Client: Which surface does this antibody Fv cover? Its target is a secreted protein, or possibly one domain of it.

Target: MTTTPPVGVYAVDTRSGRVGIVMGHEGPYVQMRPFGGGREWDAEPGDVRHATPSERLSAATAYTNARSRGEVP

Starting Fv: VH: QVQLQQWGAGLLKPSETLSLTCAVYGVSLKGSIFYWIRQPPGKGLEWIGEIEFGGSTNYNPSLKSRVTISVDTSKNQFSLKLSSVTAADTAVYYCARLRFVLRGGGASLEIIWGQGTMVTVSS VL: DIQMTQSPSSLSASVGDRVTITCRASQSISNVLNWYQQKPGKAPKLLIYAVSKKASGVPSRFSGSGSGTDFTLTISSLQPEDFATYYCQQLKGDTITFGQGTKLEIK

Predicted structure:
């Protein structure tokens, strides 16, 4: 089993604490997409781990709250 | 319409292994989390565990030594094995698919359930 | 492990009543707690997630609140279809635990 989460799962970029869905493993980085879509970011493979059940739900909730405050797309 | 269909043997003897399968139709498994939950007759819900598309699992600590959840991505199926069953494992077993629906109003949680399978462990 | 205790275990009420069901965690949990409704012979249905967010299609009479160890599901005006068993579900780290359930019966 790889230590890097595969495409299509929720993961945490441990450097920033951001939660997103893994979109790809192109080049030296892992491509991640935030809740709500928009611009993907590159994360170091060693900094990416699976999100826990609570992290997934908390991140979705945080995005929804930020959206209602106009802070994200 | 997205649906989950579940199947497996409904009658077991003590010490056998329970094996249930749940198939997901019409959608990609990307971004999905799959639960197994059970409910003994007349009692409450008990979470058995979960698996993500990539195979990462989390199990109920009280069942962890006997539980294996797996996914077969080529068939859009996930399965539950529970070893060394006893009468205490008699329950209705449900599979479920969870995902976050992303749209203009934010992210909301969606759950779609299988029909349930009554599993009886004879004494 | 975190234990979830619901109060009351059962409740009788009339159509139109305001009902409050409480869920208490044995330890402080993150504000990631869900509520489910289950009718006899049916799979559970998600009502509330993340303490206070209503799931799709859930009537406005249902609301959730709470933090720390104490969480509440409120039904502001009971309807005939609301007589069911209600479960809270906590998510802390890698573990998921249901409360023992609250059976809401017609008076």
């Amino acid at each position: 089993m790889t230590t890097t989460p595969p495409v299509g799962v929720y993961a945490v970029d441990t450097r920033s604490g951001r939660v997103g869905i893994v979109m790809g493993h192109e080049g030296p980085y892992v491509q991640m997409r935030p809740f709500g879509g928009g611009r993907e970011w590159d994360a170091e493979p060693g900094d990416v781990r699976h999100a826990t059940p609570s992290e997934r739900l908390s991140a979705a909730t945080a995005y929804t709250n930020a959206r209602s405050r106009g802070e994200v797309p | 319409q997205v649906q989950l269909q579940q199947w497996g043997a409904g009658l077991l003897k003590p010490s056998e292994t329970l094996s249930l399968t749940c198939a997901v139709y019409g959608v990609s498994l990307k971004g999905s989390i799959f639960y197994w939950i059970r409910q003994p007759p007349g009692k409450g819900l008990e979470w058995i565990g979960e698996i993500e598309f990539g195979g990462s699992t989390n199990y109920n600590p009280s069942l962890k030594s006997r539980v294996t959840i797996s996914v077969d991505t080529s068939k859009n199926q996930f399965s539950l094995k529970l070893s060394s069953v006893t009468a205490a494992d008699t329950a209705v077993y449900y599979c479920a698919r969870l995902r976050f629906v992303l749209r203009g109003g934010g992210a909301s949680l969606e759950i779609i359930w299988g029909q349930g399978t009554m599993v009886t462990v004879s004494s | 492990d975190i234990q979830m205790t619901q109060s009351p275990s059962s409740l009788s009420a009339s159509v139109g009543d305001r009902v409050t069901i409480t869920c208490r965690a044995s330890q402080s949990i993150s504000n990631v707690l869900n509520w489910y409704q289950q009718k006899p012979g049916k799979a559970p249905k998600l009502l509330i997630y993340a303490v206070s967010k209503k799931a799709s299609g859930v009537p406005s009479r249902f609301s959730g609140s709470g933090s720390g160890t104490d969480f509440t599901l409120t039904i502001s005006s009971l309807q005939p279809e609301d007589f069911a068993t209600y479960y809270c579900q906590q998510l802390k780290g890698d573990t998921i635990t249901f409360g023992q359930g609250t059976k809401l019966e017609i008076k």

Consultant: It covers a helical stretch from P53 to R67, plus neighboring strands and loops that include G8, Y10 and F35. Binder residues carry HC or LC for heavy or light chain, unmarked residues are the target's, and numbering is sequential along each chain. Every structure here, and every rise, fall or lack of change, is a computed estimate rather than a measurement.

Client: The first candidate is HC E50D, in CDR-H2. The glutamate forms a salt bridge with R56. What happens?

Consultant: Computed binding goes down, and the complex cannot be modelled reliably. Aspartate keeps the charge but is one carbon shorter, so it may struggle to reach R56.

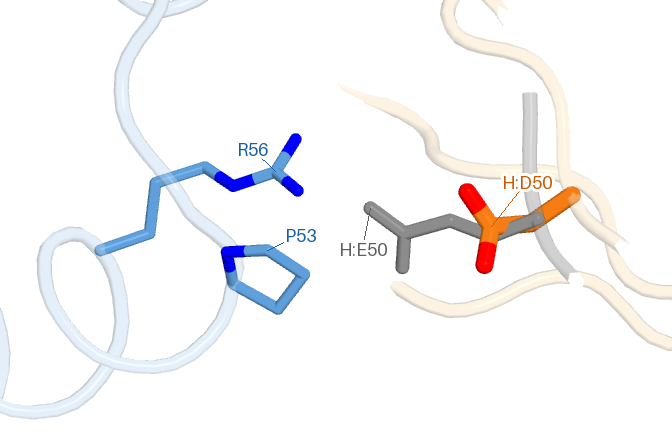
HC E50D near P53 and R56, with the old side chain gray, the new one orange and target residues blue. Here and below, any dashes link polar atoms that lie close in one sampled model; the text goes by what most predictions agree on, which may be fewer bonds.

Client: What about LC K53Y, in CDR-L2, where lysine hydrogen-bonds to N65?

Consultant: Predicted affinity is higher, making this the incumbent, the best design so far. Tyrosine keeps the bond and also rests against T61, although LC V32 loses S58 and LC A50 loses T61. A ring that covers helix surface while offering a polar tip probably explains the gain.

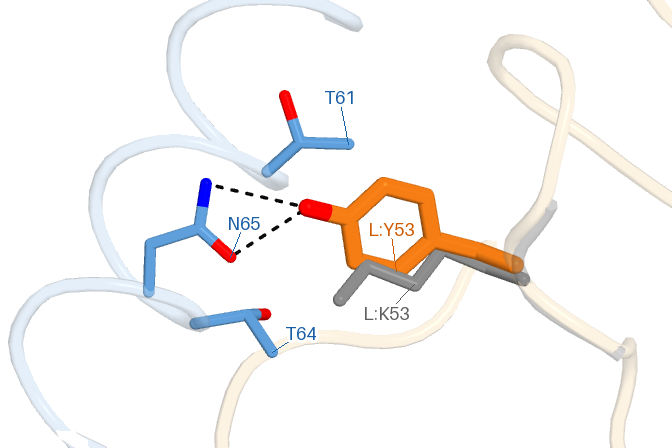
LC K53Y with T61, T64 and N65.

Client: LC L91 in CDR-L3 lies against P53. How does LC L91Y fare?

Consultant: It is predicted to be harmful, and the binding arrangement becomes uncertain. The ring may be too bulky for the space at the start of the helix.

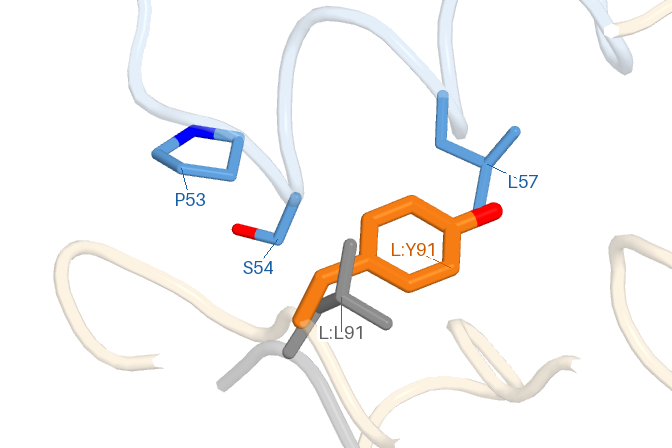
LC L91Y overlaid on the earlier design's pose, with P53, S54 and L57.

Client: And HC F100W? This CDR-H3 phenylalanine contacts Y10, F35, R56, L57 and A60.

Consultant: That is a predicted loss. Tryptophan keeps F35, L57 and A60 but gives up Y10 and R56. The incumbent's salt bridge from HC E52 to R56 also goes, as does the contact of HC A107 with A60. The smaller ring seems a better fit for this hollow between strand and helix.

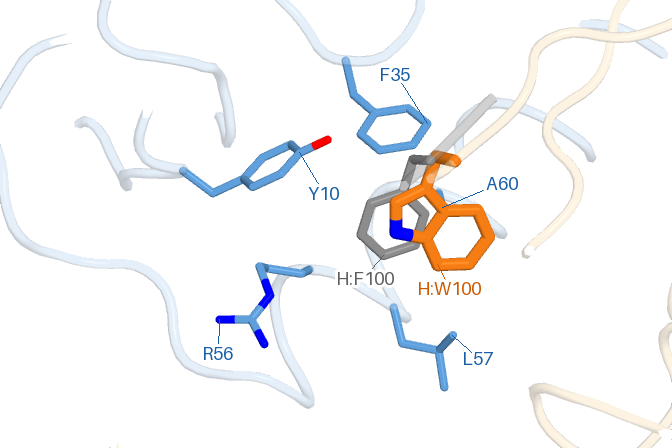
HC F100W among Y10, F35, R56, L57 and A60.

Client: HC G54 in CDR-H2 only grazes P6 and V9. What does HC G54Y do?

Consultant: Computed binding goes down sharply, with no dependable placement on the target. There may be no room for a ring, or the loop may need a backbone shape that glycine adopts easily.

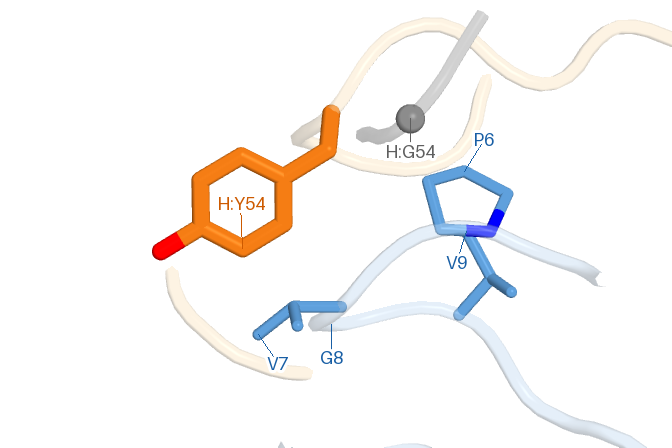
HC G54Y beside P6, V7, G8 and V9.

Client: Next is LC I96D, in CDR-L3, where isoleucine sits against P53.

Consultant: Predicted affinity is lower, and the model cannot settle on a complex. Proline's nonpolar ring offers a carboxylate no partner, so burying a charge there is probably costly.

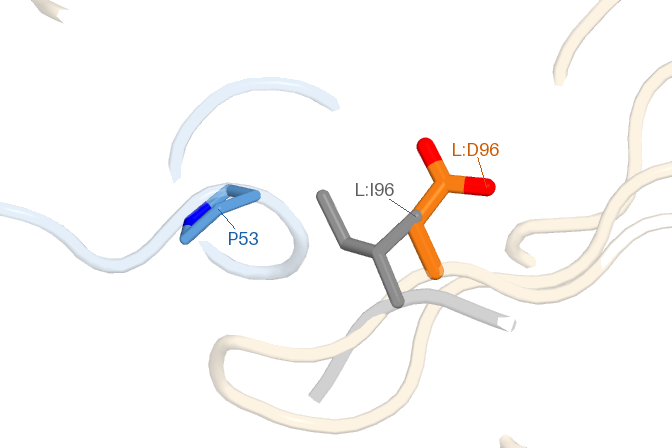
LC I96D next to P53.

Client: What if the leucine touching P53 becomes valine, LC L91V?

Consultant: The replacement is predicted to be harmless but no improvement, so the incumbent stays. Valine touches P53 and S54, while HC E52 loses its bridge to R56. A somewhat smaller aliphatic group apparently still fills the space.

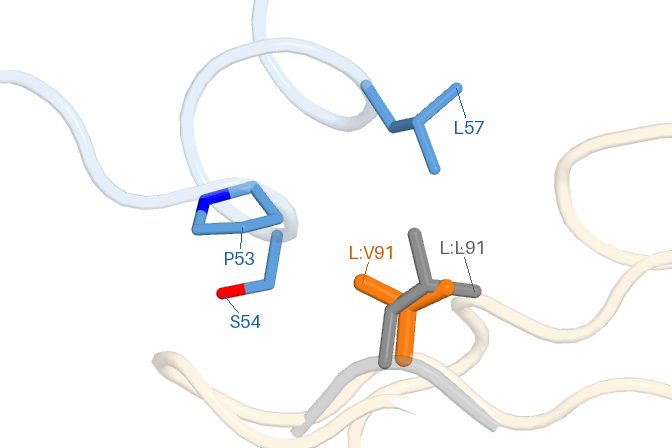
LC L91V with P53, S54 and L57.

Client: How does HC E50D, at the salt bridge to R56, behave with LC K53Y in place?

Consultant: Here the predicted loss is large, again without a trustworthy structure. The tyrosine does not compensate, and both results suggest that reach matters along with charge.

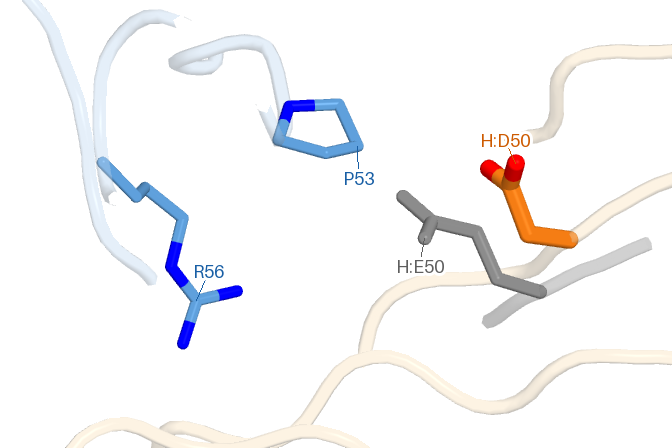
HC E50D with P53 and R56.

Client: HC N58 in CDR-H2 just brushes P53. What about HC N58G?

Consultant: Predicted affinity is much lower, and the binder's position is unresolved. So faint a contact does not explain that. Perhaps glycine loosens the structure supporting neighboring contact residues.

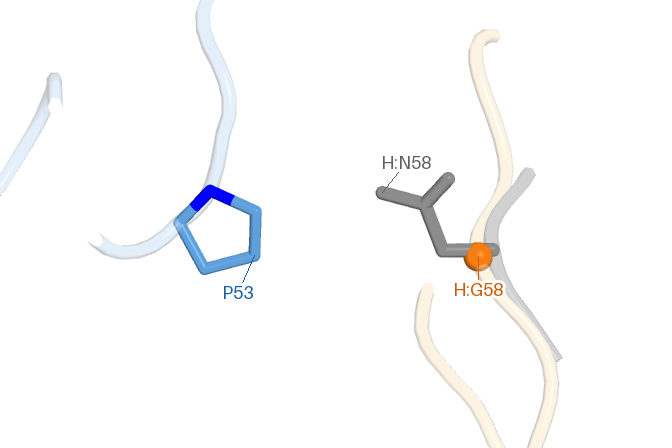
HC N58G overlaid on the earlier design's pose, with P53.

Client: Then comes HC A107I, in CDR-H3. In the incumbent, alanine meets F35, A60 and Y63, and its backbone hydrogen-bonds to T64.

Consultant: Computed binding goes up, and the replacement is carried forward. Isoleucine keeps all those partners, probably filling the nonpolar patch more fully. The gain comes despite HC G104 losing its backbone bond to R67 and LC Y49 losing contact with L57.

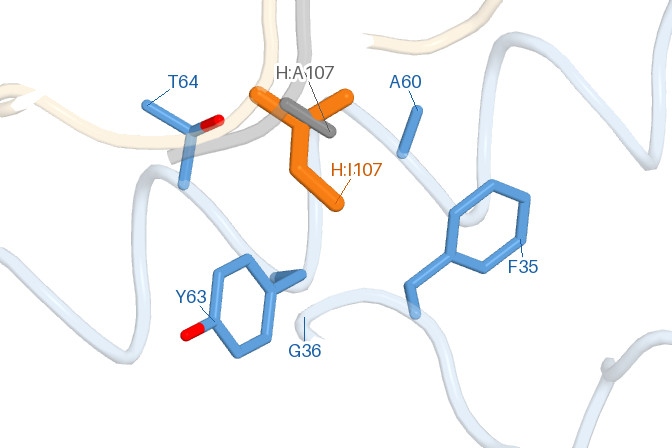
HC A107I with F35, G36, A60, Y63 and T64.

Client: And HC G31I, in CDR-H1, where glycine has only marginal contact with G8, Y10 and I21?

Consultant: This is predicted to be helpful and joins the incumbent. Isoleucine settles against Y10 and I21, likely covering hydrophobic strand surface that glycine leaves open. CDR-H2 gains contacts too: HC G54 forms a backbone-to-backbone hydrogen bond with G8, and HC S56 meets V9.

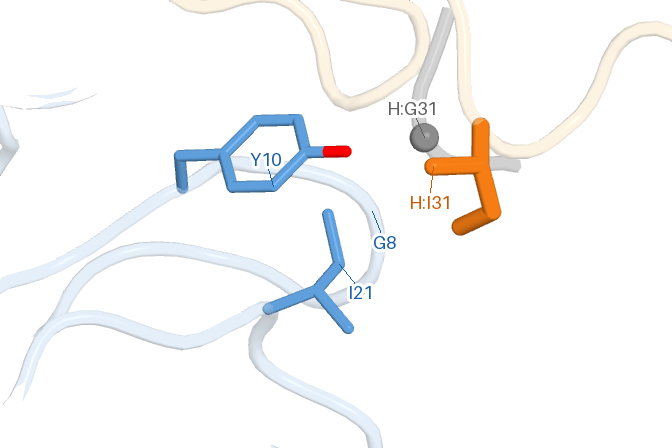
HC G31I with G8, Y10 and I21.

Client: HC G105 in CDR-H3 skims T64. What comes of HC G105D?

Consultant: Predicted affinity is about the same, and the replacement is not kept. Aspartate is just as marginal against T64, so its charge probably stays in solvent.

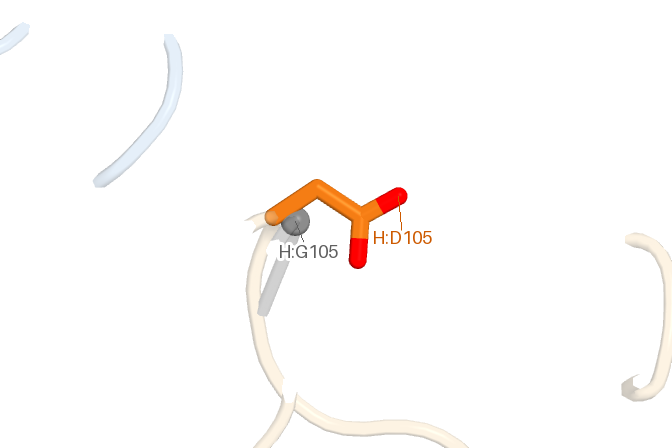
HC G105D, with no target residue close enough to be drawn.

Client: LC L91 now contacts both P53 and S54. How about LC L91A?

Consultant: Computed binding goes down. Alanine loses P53 and hardly reaches S54, and the backbone bond from LC G93 to S54 disappears. With valine tolerated and tyrosine not, the site appears to suit a medium-sized aliphatic side chain.

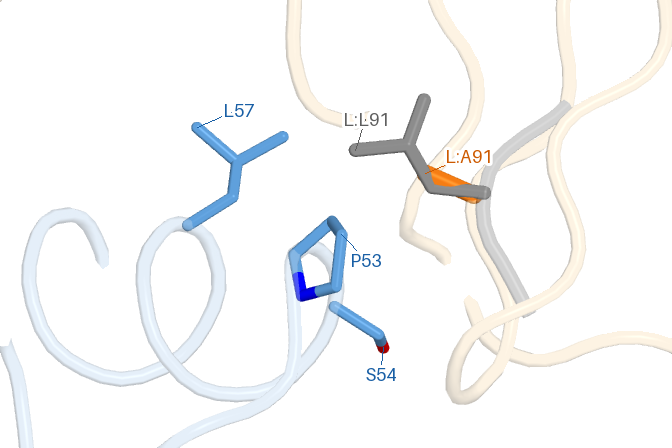
LC L91A with P53, S54 and L57.

Client: Next door, LC K92 makes glancing contact with S54. Does LC K92Q matter?

Consultant: Computed binding is essentially unchanged, so lysine stays. Glutamine is equally peripheral to S54, suggesting that the positive charge contributes little.

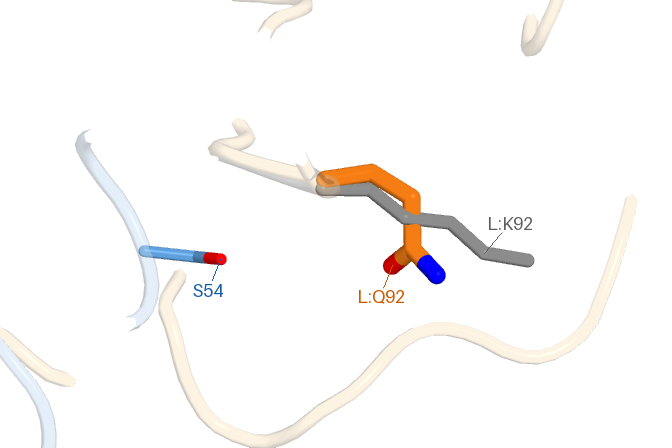
LC K92Q near S54.

Client: What about LC G93Y, where the glycine backbone hydrogen-bonds to S54?

Consultant: It brings a predicted loss. That bond survives, but LC L91 loses S54 and HC G54 loses its bond to G8. The added bulk may shift how the whole Fv sits.

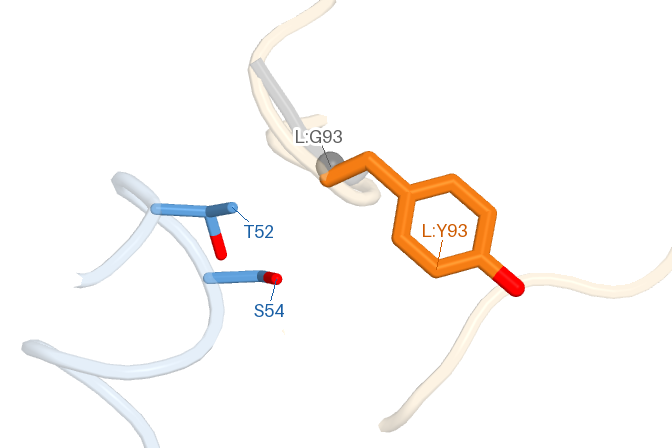
LC G93Y with T52 and S54.

Client: And HC F53T, in CDR-H2, where phenylalanine scarcely reaches G8?

Consultant: It yields a predicted gain and is kept. Threonine also scarcely reaches G8, so the contacts do not explain it. A small polar residue may suit the loop better than a little-used aromatic ring.

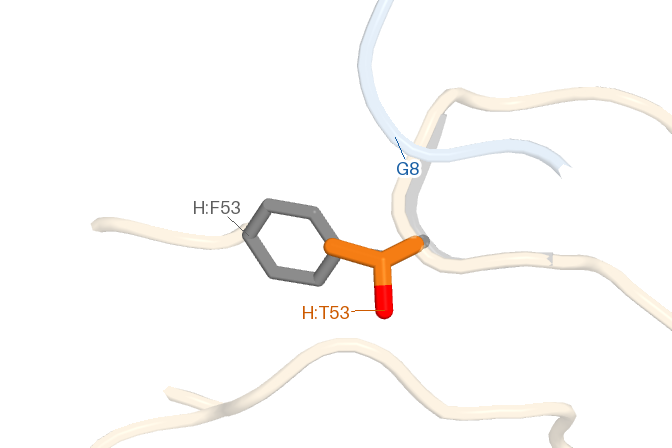
HC F53T near G8.

Client: Which design is best overall?

Consultant: The one combining LC K53Y, HC A107I, HC G31I and HC F53T. Its predicted affinity is far higher than at the start, and its interface is modelled with confidence.

Final Fv: VH: QVQLQQWGAGLLKPSETLSLTCAVYGVSLKISIFYWIRQPPGKGLEWIGEIETGGSTNYNPSLKSRVTISVDTSKNQFSLKLSSVTAADTAVYYCARLRFVLRGGGISLEIIWGQGTMVTVSS VL: DIQMTQSPSSLSASVGDRVTITCRASQSISNVLNWYQQKPGKAPKLLIYAVSYKASGVPSRFSGSGSGTDFTLTISSLQPEDFATYYCQQLKGDTITFGQGTKLEIK

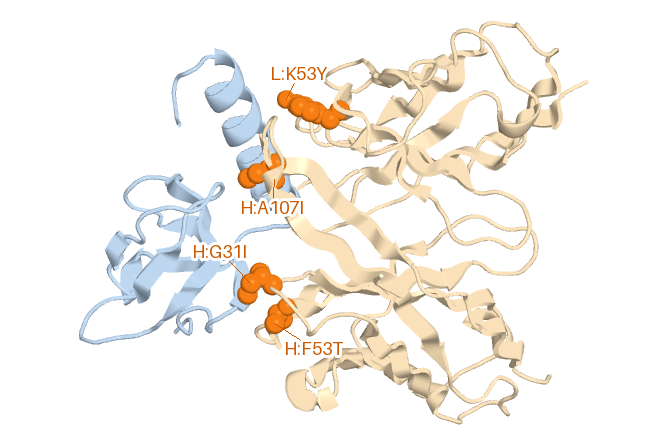
The whole final complex, with the target pale blue, the binder pale orange and side chains that differ from the start as orange spheres.

Client: So what does this target want from a binder?

Consultant: The predictions favor a center of phenylalanine at HC 100, between Y10, F35 and the helix, and glutamate at HC 50, long enough to pair with R56. HC E52 also reaches R56 in the final model. Around that center, they favor isoleucine at HC 31 for Y10 and I21, isoleucine at HC 107 for F35, A60 and Y63, and tyrosine at LC 53 for T61 and N65. P53 suits medium-sized aliphatic residues at LC 91 and LC 96.

They also favor threonine over phenylalanine at HC 53, and keeping HC N58 and the glycines at HC 54 and LC 93. HC 105 and LC 92 look more tolerant. The changes to avoid are shortening HC E50, enlarging the HC F100 ring, putting a negative charge at LC 96, and making LC 91 as small as alanine or as large as tyrosine.